Antibody Fv variants against ribosomal protein uL22

The target was large ribosomal subunit protein uL22 from Pseudomonadota: MIKTAQATLKSVKSSPVKVMKITKNITGRPVSEVLMILQFSNLKLAPVIRALVYSAMANAENNHDMNIDDLYVKEINVGRAFALRRFAARGRGKSSRILKTFSNIKVILAQYDNDKETNQKLRK

The starting Fv, numbered sequentially along each of VH and VL, was: VH: EVQLVESGAEVKKPGSSVKVSCKASGYNFKRLYLHWVRQAPGQGLEWMGGILLRFDKIYYAQKFQGRVTITADESTSTAYMELSSLRSEDTAVYYCARLQRRKRKLRHVWGQGTTVTVSS VL: QSALTQPASVSGSLGQSVTISCTGTSSDPGGMDFISWYQQHPGKAPNLMIYEDVRPSGVSNRFSGSKSGNTASLTISGLQAEDEADYYCSSYDGNEFMVFGGGTKLTVL

Predicted starting complex, target first:
Amino acid sequence: MIKTAQATLKSVKSSPVKVMKITKNITGRPVSEVLMILQFSNLKLAPVIRALVYSAMANAENNHDMNIDDLYVKEINVGRAFALRRFAARGRGKSSRILKTFSNIKVILAQYDNDKETNQKLRK
Amino acid sequence: EVQLVESGAEVKKPGSSVKVSCKASGYNFKRLYLHWVRQAPGQGLEWMGGILLRFDKIYYAQKFQGRVTITADESTSTAYMELSSLRSEDTAVYYCARLQRRKRKLRHVWGQGTTVTVSS
Amino acid sequence: QSALTQPASVSGSLGQSVTISCTGTSSDPGGMDFISWYQQHPGKAPNLMIYEDVRPSGVSNRFSGSKSGNTASLTISGLQAEDEADYYCSSYDGNEFMVFGGGTKLTVL
């Protein structure tokens, strides 16, 4: 049995597509590598997703007795939360429509089993 | 329990290379994260790099990037650290260590240290 | 990236308490993550005393660790002669770049 830990952030101001562009490159990687990738990313969402991964790590360490060095990003689930429609006034009587999209993000971390006997016993 | 046994002391000339070994036992070698830390005489501890064996990831301290090479041989359960272009300031004790980040069943293990002396 | 600053030396009398500080130079989140404290006697490898606020099995309950802001502290109560050693803090910066403080020599008077 693979131990997991997770964290969720709801109503993030960004579209699911923008979030998934960042998350595609971090799934399956050790969490320490993920934190580095996100720390040095120039994307506006990177700090938000980094904080979420960090929260999942804290949960893993504190609530699931996991070794941080054994953690990897198992999956990231991204879904649309809602969208807001806004109109921005423009000169000469014109207006434009602005769509503000919000997303829900869940990060699931897994611990690779360090003990071969423990891993097999947990499955049986 | 994990045990780390390092290779013996070495005396090297400037410009040469040294390769220190660290044989691990008492645990599944592939599941270790091993660190290399050195300490010059009278000085503090200095992290050189590490190998996260499960994920085949190797990390190097910026100071040593380009001079240090970390490798591992799973068939012998041995990690290696090679430092090239040696200088007299590389005279130090070189440790391999397992430095876990967890709050339960927490145990760090250090090798006995390998003394490397660089002199002409 | 964070550098860790420790006092060069501290001293205390037998039976007293001392605190050794470890301060990061960055106030960024994650600059003082996964703080560890090591004790090193001359000629020996370092020994882990504290990880965050947790004391490993076999370490005396006289040792405790805490963190506030970008400063971590190791407190040693009931000082004994064998506590005289060098003490190092370490942290990870979230990038697998481990750093050590410069070390603090504890003298027991």

All structures and binding outcomes here were predicted from models of the complex, and none was measured.

The first mutant changed VH Arg54 to His and VH Arg101 to Tyr, and was predicted to bind far less strongly than the starting design. Arg54, in CDR-H2, had rested against target Tyr112. Arg101, in CDR-H3, had lain against target Ile68, sharing a backbone hydrogen bond with it, and formed a salt bridge with target Asp69. Tyrosine cannot supply that charge, but the mutant could not be placed reliably and neither edit was tested alone.

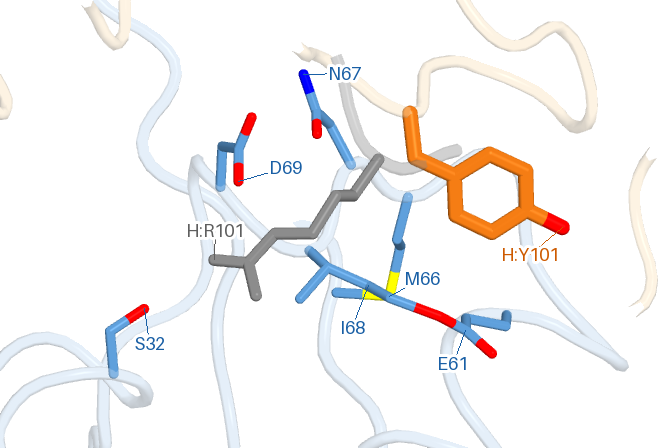
VH Arg101 to Tyr near target Asn67, Ile68 and Asp69, with the old side chain gray, the new one orange and target residues blue. Throughout, dashed lines are the polar contacts of just the one model drawn; only those that persist from model to model count as bonds in the text.

After VH Tyr27 to Pro and VH Arg102 to Pro, predicted affinity was much lower. Tyr27, in CDR-H1, had hydrogen bonded to the backbone of target Asn114. Arg102, in CDR-H3, had touched target Asn67 and held target Asp65 by a salt bridge and a hydrogen bond to its backbone. Proline offers neither kind of bond and may have distorted the loops, though the model was too uncertain to show this.

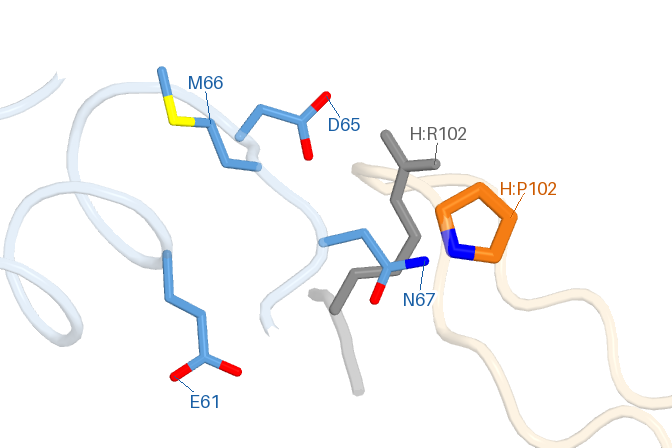
VH Arg102 to Pro, laid onto the earlier pose beside target Asp65, Met66 and Asn67.

With VH Gln100 to Arg and VH Arg104 to Leu, both in CDR-H3, the computed interaction was greatly weakened. Gln100 had only grazed target Asn67 and Asp69, while Arg104 had formed a salt bridge with target Asp65. No dependable structure emerged. The loop kept its net charge, which suggested that overall positive charge was not enough.

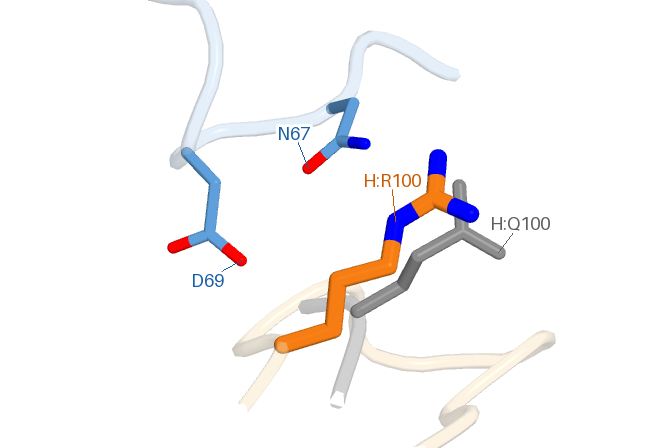
VH Gln100 to Arg near target Asn67 and Asp69.

The mutant with VH Arg101 to Asn and VL Glu96 to Gln was expected to bind less tightly than the starting design. Glu96, in CDR-L3, had made no lasting contact, so the likelier cause was that a short, neutral asparagine could not replace the salt bridge to target Asp69. The new contacts remained uncertain.

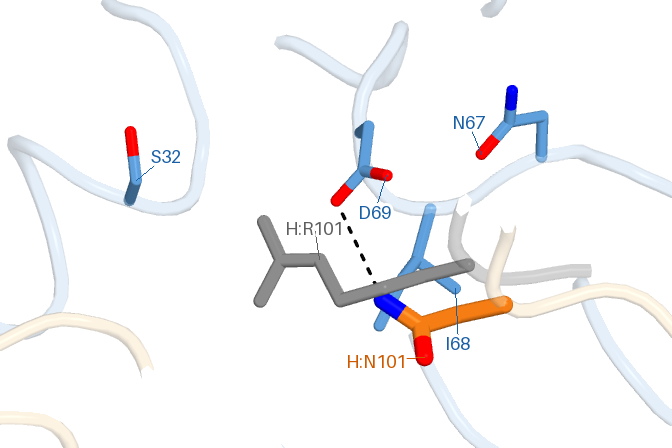
VH Arg101 to Asn near target Asn67, Ile68 and Asp69.

VH Arg101 to Gln with VL Tyr51 to Trp gave a mutant predicted to bind less strongly than the start. Glutamine also removed the charge facing target Asp69. Tyr51, a framework residue, had leaned on target Glu61 and hydrogen bonded to it, and tryptophan is bulkier and lacks the hydroxyl. Either edit could have been responsible, and the binding geometry was unresolved.

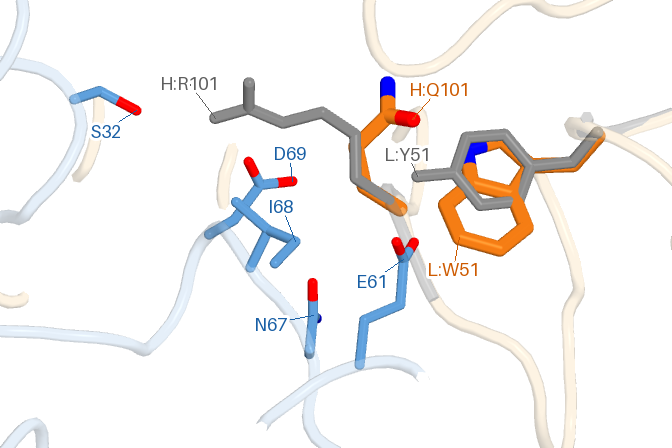
VH Arg101 to Gln and VL Tyr51 to Trp, laid onto the earlier pose near target Glu61, Ile68 and Asp69.

Computed affinity following VH Arg102 to Leu alone turned out far lower. Leucine is hydrophobic and can reproduce neither the salt bridge nor the hydrogen bond with target Asp65. Although the mutant's placement was unreliable, this single edit showed that the arginine mattered, probably through those polar contacts, in agreement with the earlier proline result.

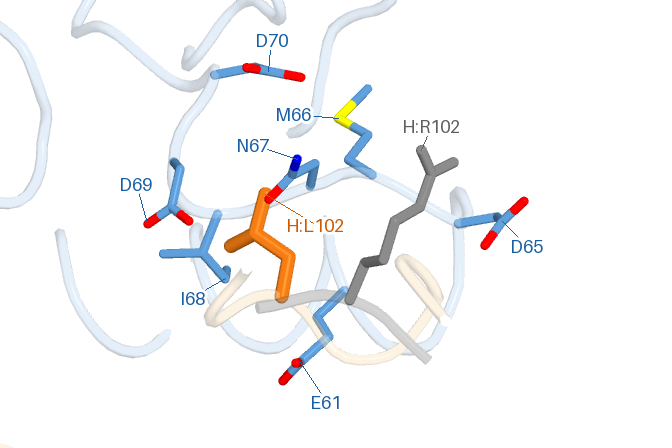
VH Arg102 to Leu, laid onto the earlier pose beside target Asp65, Met66 and Asn67.

In the VH Tyr33 to Ser mutant, the predicted interaction was strengthened. The CDR-H1 tyrosine had pressed against target Asp69, which serine only brushed. VH Leu52 now reached Asp69, VH Tyr59 met target Ser32, and VH Arg31 gained a hydrogen bond to target Asn114, while VH Arg102 lost its bond to the backbone of target Asp65. Removing the ring may have let neighboring residues settle closer. This became the best design so far.

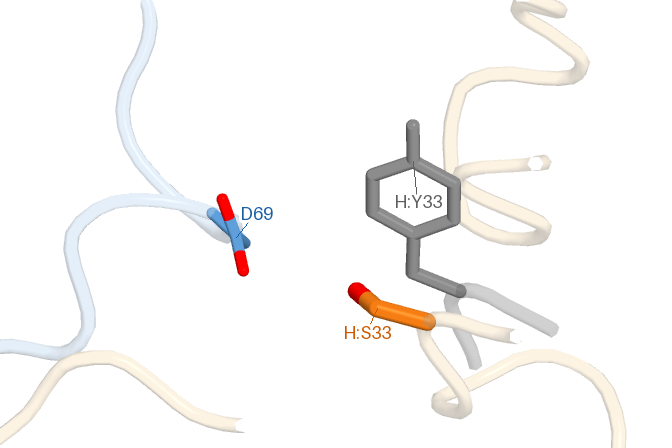
VH Tyr33 to Ser beside target Asp69.

Built on that design, the VL Tyr51 to Ile mutant was expected to bind far less tightly. Isoleucine made no persistent contact where tyrosine had touched and hydrogen bonded to target Glu61. The new VH Leu52 and Tyr59 contacts also disappeared, although VL Asn95 reached target Phe40. A short, nonpolar side chain seemed a poor partner for the glutamate.

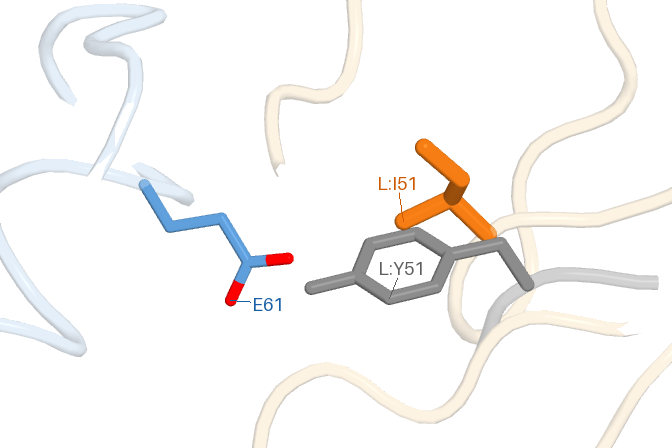
VL Tyr51 to Ile beside target Glu61.

The mutant combining VH Lys103 to Trp and VL Tyr92 to Leu was predicted to bind less strongly than the best design so far. Lys103, in CDR-H3, had touched target Glu61 and hydrogen bonded to target Asn62. Tryptophan spread across target Tyr54, Met57, Ala58 and Glu61, hydrogen bonding to the last. In CDR-L3, Leu92 traded a hydrogen bond with target Ser32 for contact with target Leu35. The Fv shifted, gaining some contacts and losing others, so accommodating the large ring may have cost more than it returned.

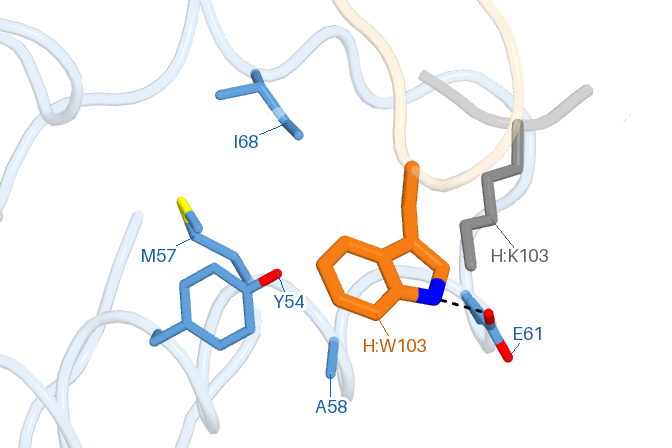
VH Lys103 to Trp near target Tyr54, Met57, Ala58 and Glu61, with the old binder laid onto the new pose.

Following VL Asp33 to Ala and VL Asp93 to Asn, predicted affinity was higher. Neither aspartate had held a stable contact in the best design so far. Ala33, in CDR-L1, sat against target Tyr54, and Asn93, in CDR-L3, lightly touched target Gln39, Arg50 and Tyr54. VH Arg102 also recovered its polar bonds to target Asp65. Neutral residues may suit the surface around the aromatic ring better than unpaired carboxylates. Both edits were carried forward, their separate shares unknown.

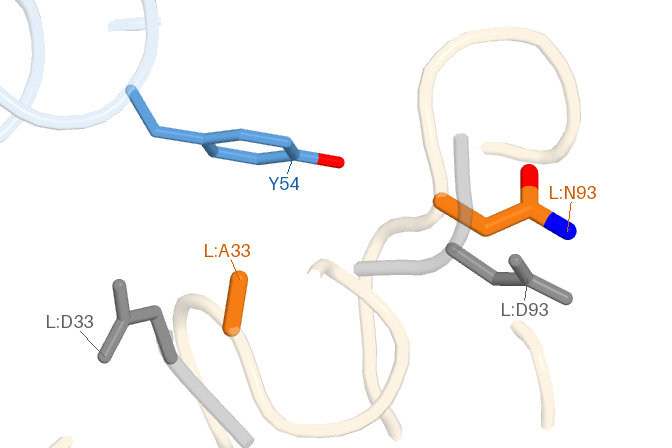
VL Asp33 to Ala and VL Asp93 to Asn around target Tyr54.

In the VH Arg31 to Ala mutant, the computed interaction was roughly preserved. This CDR-H1 position still touched target Asn114 but lost its hydrogen bond to that residue's backbone, and VL Ala33 slipped off target Tyr54. The long, charged side chain appeared dispensable, but the edit was not kept.

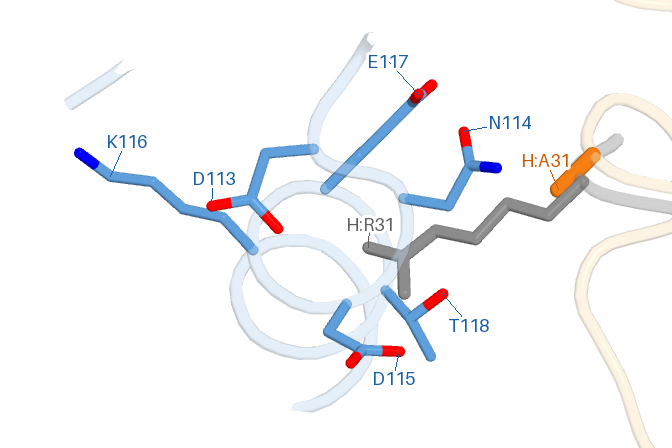
VH Arg31 to Ala near target Asp113, Asn114 and Glu117.

The mutant with VH Lys105 to Asp and VL Tyr92 to Asp was expected to bind about as well as the best design so far. VH position 105, in CDR-H3, lost only a glancing contact with target Asp65. Tyr92 by now lay against target Leu35 and Met57, whereas aspartate hydrogen bonded to target Tyr54, possibly an even exchange. Neither edit was retained.

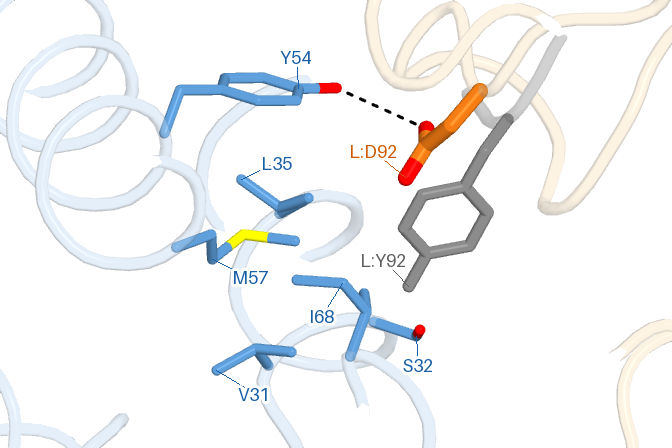
VL Tyr92 to Asp among target Leu35, Tyr54 and Met57.

VL Tyr51 to Arg with VL Tyr92 to Gln was predicted to bind less strongly than the best design so far. Arginine formed a salt bridge with target Glu61 in place of tyrosine's hydrogen bond and packing. Glutamine merely skimmed target Ser32, Leu35, Tyr54 and Met57. The charge pair and some gains elsewhere apparently did not make up for the lost aromatic contacts.

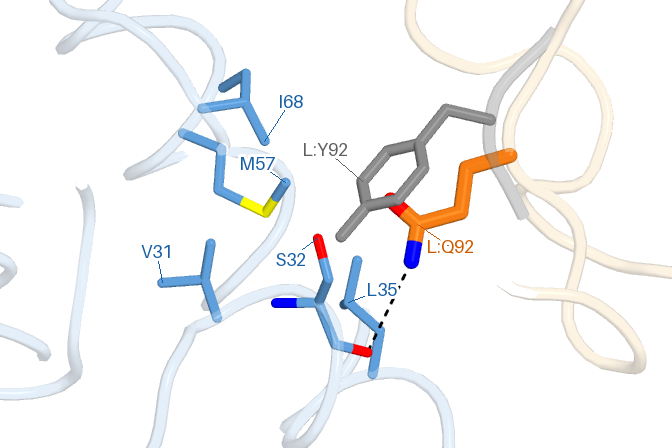
VL Tyr92 to Gln near target Ser32, Leu35 and Met57.

Modeled affinity following VH Arg104 to Lys and VH Leu106 to Pro turned out higher. Lysine kept the positive charge and lay against target Asp65 as arginine had, while neither residue at 106 engaged the target. VH Ser33 settled against target Asp69, and VH Arg102 again lost its hydrogen bond to the target backbone. These contacts did not explain the gain, though proline may have stiffened CDR-H3 in a useful shape. Both edits were kept.

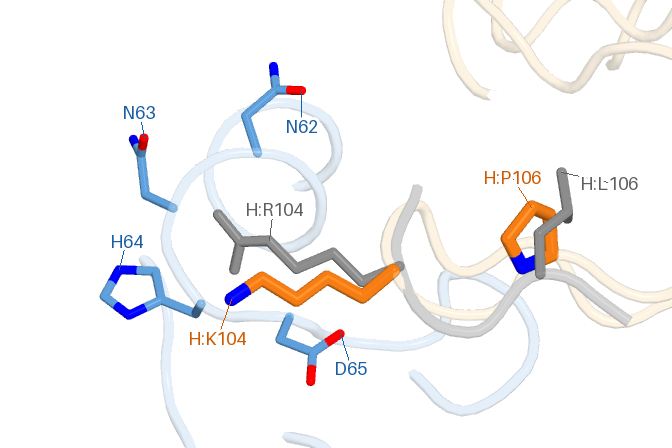
VH Arg104 to Lys and VH Leu106 to Pro, with target Asn62 through Asp65.

With VH Arg107 to Leu and VL Gly31 to Arg, the predicted interaction was essentially unchanged. Neither position, in CDR-H3 and CDR-L1 respectively, contacted the target consistently before or after. Elsewhere, VH Arg101 gained a backbone hydrogen bond to target Asn67, while some packing on target Asn62 and Tyr54 was lost. The edits were not carried forward.

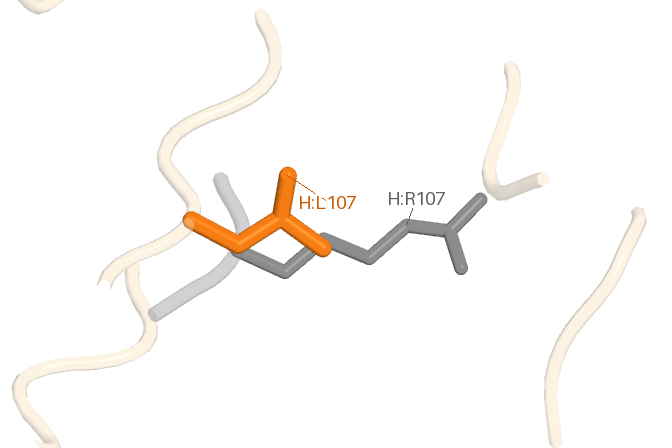
VH Arg107 to Leu, with no target residue near enough to draw.

The VL Gly94 to Met mutant was expected to bind less tightly than the best design so far. The CDR-L3 glycine had scarcely met the target, and methionine reached target Gln39 and Arg50. However, neighboring VL Asn93 lost its backbone hydrogen bonds to target Arg50 and Tyr54. Glycine's small size or flexibility probably allowed the loop shape those bonds needed.

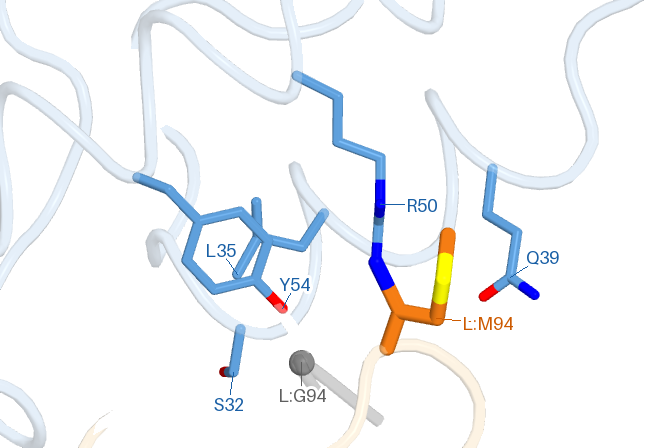
VL Gly94 to Met near target Gln39, Arg50 and Tyr54.

The best design overall carried VH Tyr33 to Ser, Arg104 to Lys and Leu106 to Pro, with VL Asp33 to Ala and Asp93 to Asn. Its interface was modeled with confidence, and it was predicted to bind far better than the start. Its sequence was: VH: EVQLVESGAEVKKPGSSVKVSCKASGYNFKRLSLHWVRQAPGQGLEWMGGILLRFDKIYYAQKFQGRVTITADESTSTAYMELSSLRSEDTAVYYCARLQRRKKKPRHVWGQGTTVTVSS VL: QSALTQPASVSGSLGQSVTISCTGTSSDPGGMAFISWYQQHPGKAPNLMIYEDVRPSGVSNRFSGSKSGNTASLTISGLQAEDEADYYCSSYNGNEFMVFGGGTKLTVL

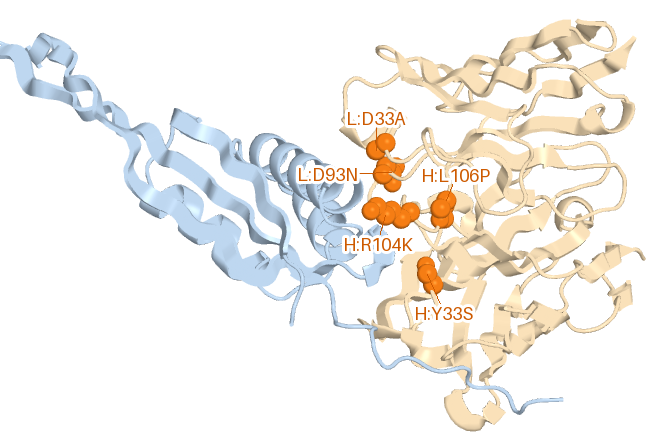
The final complex, with the target pale blue, the binder pale orange and side chains that differ from the start as orange spheres.

The predictions favored a basic CDR-H3 along the target's acidic stretch from Glu61 to Asp69. VH Arg102, paired with target Asp65, had the clearest support, and every mutant that replaced VH Arg101, the partner of target Asp69, fared worse, though always alongside another edit. Lysines suited VH 103 and 104. At VL 51, the models preferred tyrosine, which could both cover target Glu61 and hydrogen bond to it. Other aromatic contacts came from VH Phe55 on target Pro30 and Tyr72 and VL Phe34 on target Tyr54 and Met57, though neither was varied.

Around that core, the predictions favored a small residue at VH 33, neutral residues at VL 33 and 93 facing target Tyr54, and glycine at VL 94, while VH 31 tolerated alanine. They argued against stripping positive charge from VH 101 to 104, replacing VL Tyr51, or adding bulk merely to touch more of the target.